Designing a minibinder against a mycobacterial hemerythrin hhE cation binding domain-containing protein

Target sequence: MTDWEFSSEMAQEHREIDRRIEDFIDGLDSGYVQRAILVETLEMLRRHIYIEEVFVFPPLRAGGAVMPIFVMMREHGQLWHTMDALVDLLDRGKSPAALRNICLQLLDRLHRHNSKEETIIYPTAETALPRHLGTEIDRFAEHGQVPAGWVCQHARQWIIRT

Starting minibinder, the first template: RRRDRRDRRDEEEEEEDEEEAEEIEEMLGSFAKQLRKLMRIYPDEDDPDERRRLRKKIKDMKEMLREGKEDIYMFMLERERR

All structures and binding outcomes described here were computed predictions, not measurements.

According to the structural model, F31K/D60N/E67Q greatly decreased binding, and the variant had no reliable bound pose. In the template, F31 had rested against target M67, P68 and I120, D60 had hydrogen-bonded to target S115 and T119, and E67 had paired with target K116. Placing a charge on a nonpolar patch may have been costly, although the three edits could not be separated.

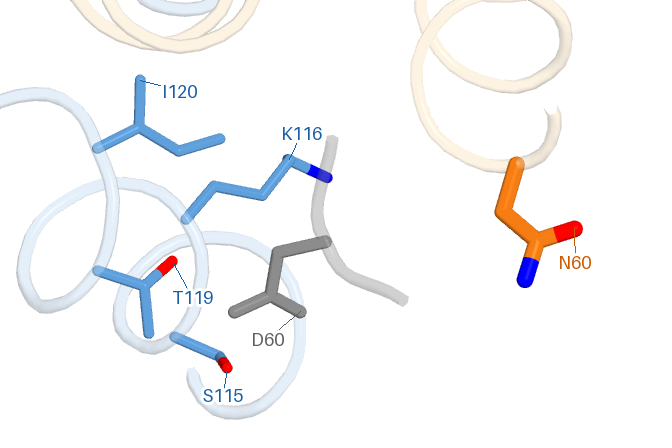
D60N, laid onto the template's pose near target S115, K116 and T119, with the old side chain gray, the new one orange and target residues blue. Only one of the repeated predictions is pictured each time, with dashes for its possible hydrogen bonds; only those that persist from model to model count as bonds in the text.

Against the template, D7T/E67K likely won on predicted binding. Position 7, in a loop, made no lasting target contact with either residue. On the second helix, E67 had formed its salt bridge at the price of lying near the like-charged target E75. K67 reversed the arrangement, pairing with E75 and lying near K116, while binder E63 still paired with K116. Relief of acidic crowding was a plausible reason for the gain. This variant became the template.

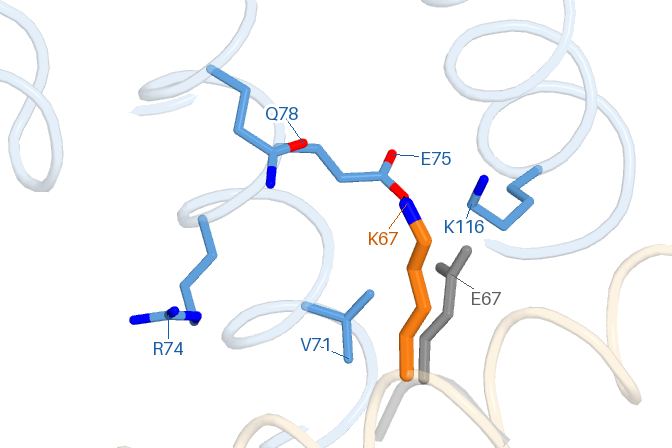
E67K beside target V71, E75 and K116.

Per the model, M27L/D71I/M74N probably lowered affinity sharply, leaving no dependable pose. M27, on the first helix, had lain against target loop residues G64 and A65. D71 had contacted target F70 and formed a salt bridge with R74, which binder M74 only grazed. The contacts did not identify the damaging edit.

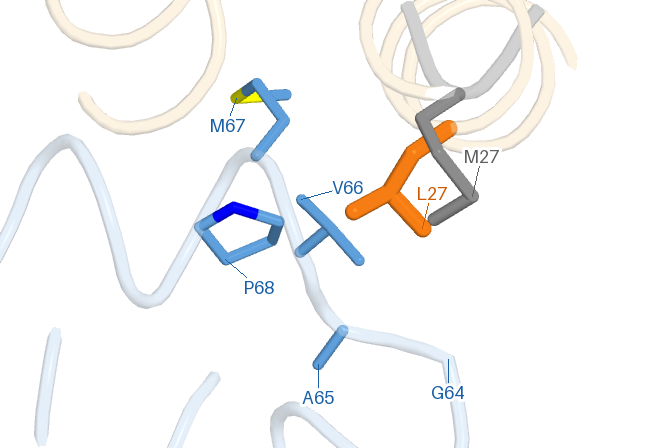
M27L, laid onto the template's pose near target G64, A65 and V66.

The variant M64L/G68A/E78D was predicted to decrease binding severely, and it too could not be placed with confidence. Binder M64 had nestled among target M67, P68, V71, M72, K116 and I120, whereas G68 and E78 were marginal. Branched leucine may have fitted this site less well than flexible methionine, or the added methyl at 68 may have crowded target M67 and V71.

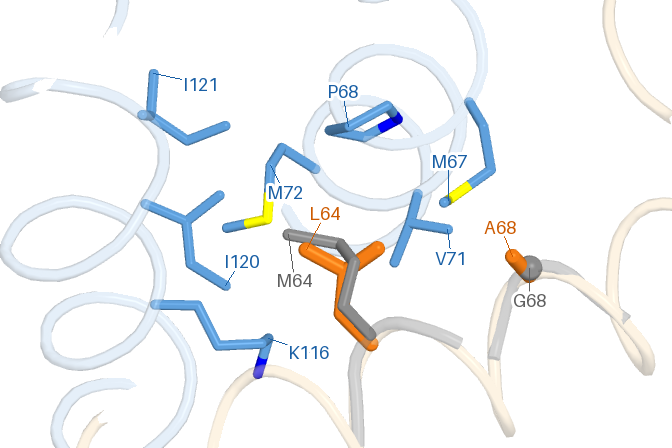
M64L/G68A among target M67, P68, V71, M72 and I120.

M74Y/E78Q/R81M likely tied with the template on computed binding and was not kept. Y74 only brushed target R74, as methionine had, Q78 stayed at the fringe, and position 81 had no persistent contact. This end of the second helix appeared to contribute little.

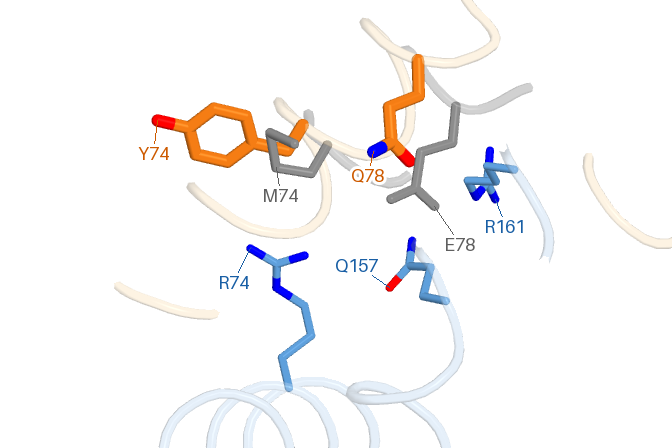
E78Q and M74Y near target R74, Q157 and R161.

In the model, E63D probably did not alter affinity appreciably, so E63 stayed. The shorter aspartate preserved both the salt bridge with target K116 and the proximity to target E75. Either acid seemed able to reach the lysine.

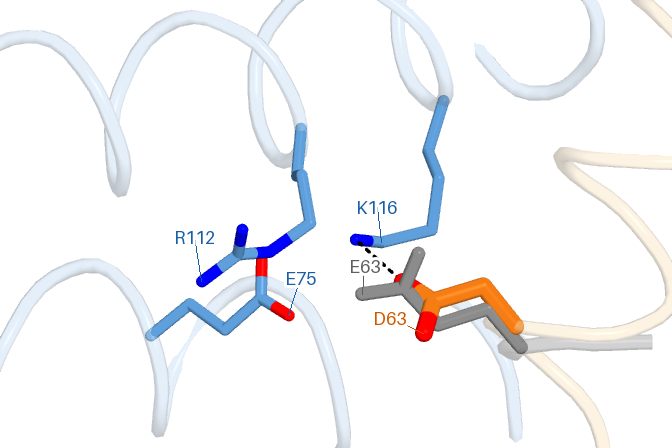
E63D with target E75, R112 and K116.

According to the prediction, M27W/F31M decreased binding. W27 hydrogen-bonded to the backbone of target G64 and spread over A65, M67 and P68. M31, however, retained only target M67, giving up the phenylalanine's contacts with P68 and I120. The missing ring may have outweighed the new bond, or tryptophan may itself have been too bulky.

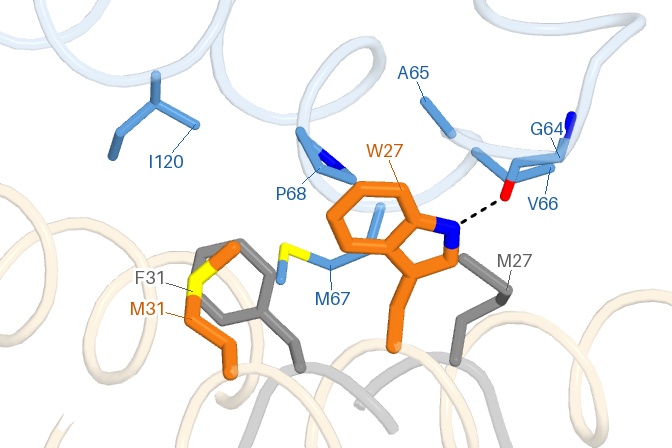
M27W/F31M near target G64, A65, M67, P68 and I120.

Set against the template, L65Y/K67N likely tied on modelled binding and was dropped. L65 had only skimmed target M67, and Y65 found no stable partner. N67 stayed against target V71 and replaced the salt bridge to E75 with a hydrogen bond, suggesting that a positive charge was dispensable here.

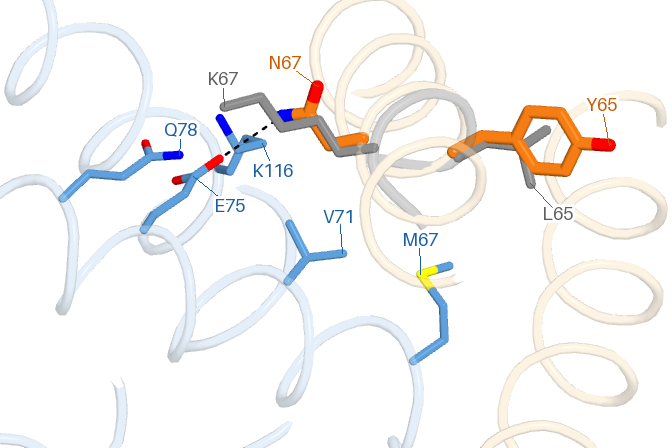
K67N and L65Y near target M67, V71 and E75.

Per the model, E23A/E78R probably left affinity about the same, and the template stood. A23 lost a faint contact with target V66, while R78 merely brushed target Q157. Even a charge reversal seemed to matter little so far out on the rim.

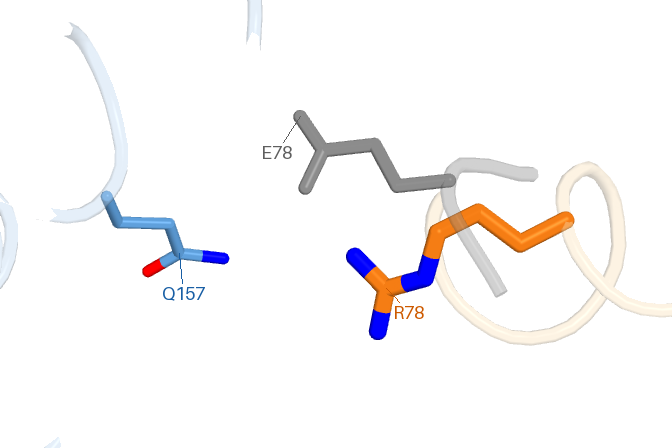
E78R near target Q157, with the template laid onto the variant's pose.

The structural model indicated that L65Y/F75L/E78M left binding essentially unaffected, and the edits were not retained. None of the new side chains held a target contact. Since F75 had leaned on target F70, that aromatic contact appeared expendable.

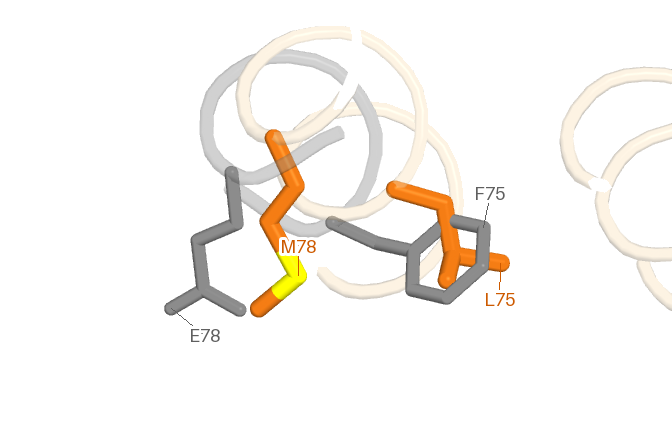
E78M and F75L, with the template laid onto the variant's pose.

Compared with the template, E23N/K67L/E78A likely tied on predicted binding and was set aside. N23 and A78 gave up weak peripheral contacts. L67 still lay against target V71 but could offer E75 no polar partner. The earlier gain therefore probably owed more to removing glutamate from position 67 than to creating a salt bridge.

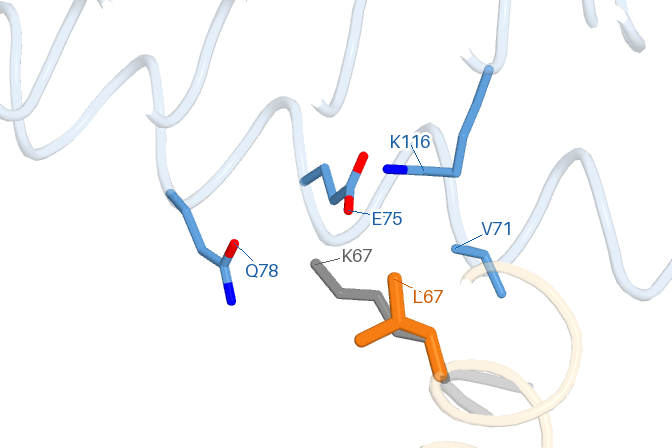
K67L beside target V71, E75 and K116.

In the model, M27Q probably boosted affinity. Where methionine had simply rested on target G64 and A65, glutamine hydrogen-bonded to the backbone of G64 and V66 and lay against V66 and M67. An amide can both donate and accept hydrogen bonds, which presumably suited the exposed backbone where this loop met a helix. Binder E78 also gained a salt bridge with target R74. This single edit was carried into the template.

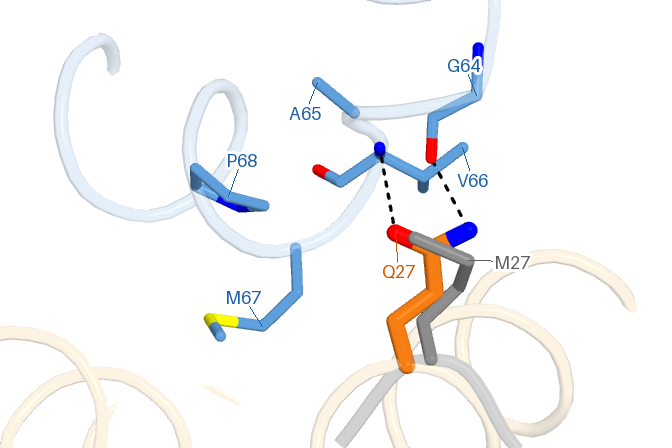
M27Q near target G64, A65, V66 and M67.

According to the structural model, I24V/D71A left binding much as it was, and neither edit was adopted. V24 kept the isoleucine's contacts with target M67 and F70, and A71 still touched target F70 and R74. The salt bridges from binder D71 and E78 to R74 both disappeared, so neither seemed essential.

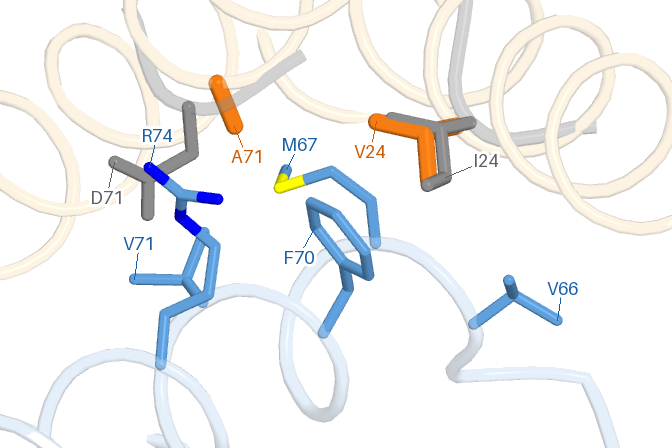
I24V/D71A with target M67, F70 and R74.

Against the template, E63Y/K67N/D71Y likely lost heavily on predicted binding. Y63 hydrogen-bonded to target E75 but forfeited the salt bridge with K116. N67 kept only target V71, and Y71 only F70. Because N67 and an uncharged residue at 71 had each been tolerated earlier, the bulk of the tyrosines, the missing acid at 63 or the combined loss of ion pairs were the more plausible causes.

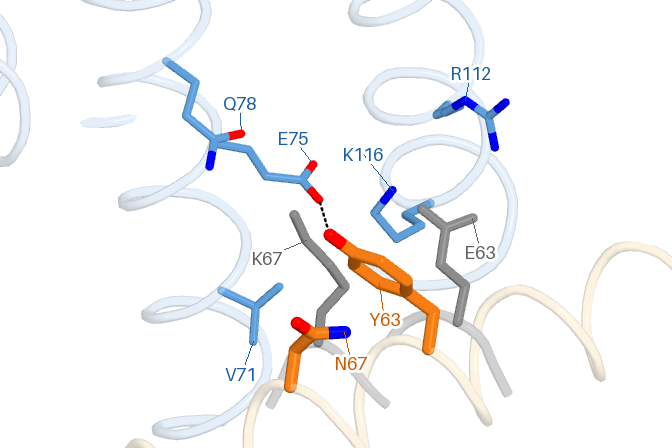
E63Y and K67N near target V71, E75 and K116.

Per the model, F31L/F75R probably lowered affinity by a wide margin. Like methionine before it, L31 reached target M67 but neither P68 nor I120. R75 kept the contact with target F70, although it brought a positive charge toward target R74, which lost contacts with binder D71 and E78. Every replacement of F31 had accompanied a predicted loss, implicating the ring, though none was tested alone.

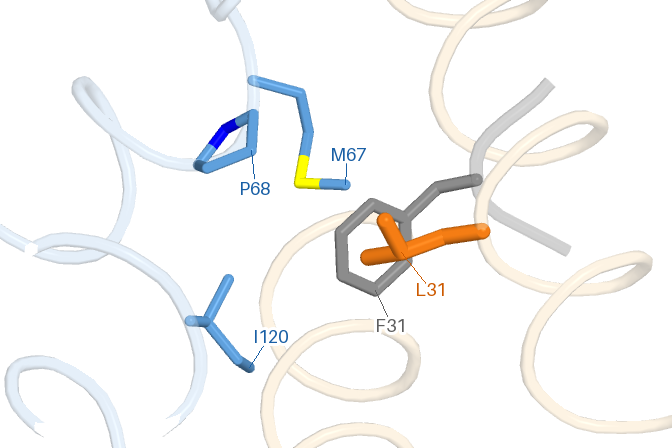
F31L near target M67, P68 and I120.

The structural model predicted that D10E/E20L/K57L increased binding. Position 10 remained away from the target. L20 exchanged the glutamate's salt bridge with target R61 for contact with the ring of F70, and L57 lay against target T119 as lysine had. Extra nonpolar packing may have been worth more than an exposed ion pair, but no edit was isolated. All three were kept.

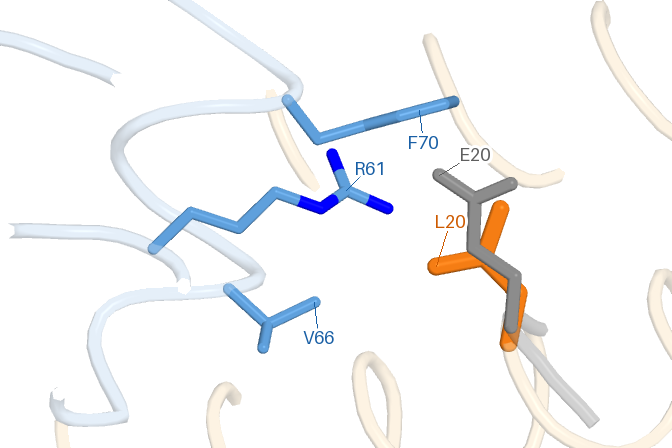
E20L with target R61, V66 and F70.

This last variant was the best overall. It carried D7T/D10E/E20L/M27Q/K57L/E67K, had a confidently modelled interface and was predicted to bind far better than the starting design.

Final sequence: RRRDRRTRREEEEEEEDEELAEEIEEQLGSFAKQLRKLMRIYPDEDDPDERRRLRKLIKDMKEMLRKGKEDIYMFMLERERR

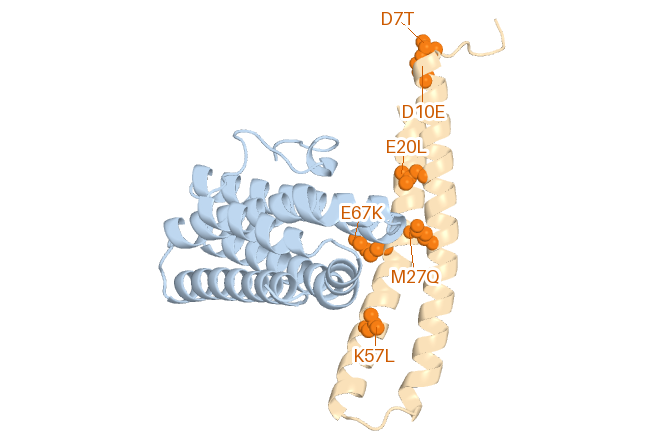
The final complex, with the target pale blue, the binder pale orange and side chains that differ from the start as orange spheres.

The predictions favored a nonpolar core with well-placed polar groups around it. Binder M64 and F31 covered the target surface around M67 and I120, supported by L28 and M61, while L20 and isoleucine or valine at 24 covered target F70. The clearest single preference was for glutamine at 27, bonding to the target backbone from G64 to M67. On the second helix, the favored designs retained D60 against target S115 and T119, with L57 nearby, and either acid at 63 opposite target K116. Position 67 accepted lysine, asparagine or leucine, and position 71 aspartate or alanine, while 23, 65, 74 and 78 appeared permissive.

The predictions argued against an acid at 67 beside target E75. More tentatively, because the edits came in groups, they disfavored replacing F31, disturbing M64 and G68, and putting tyrosine at 63 or a bulky side chain at 71.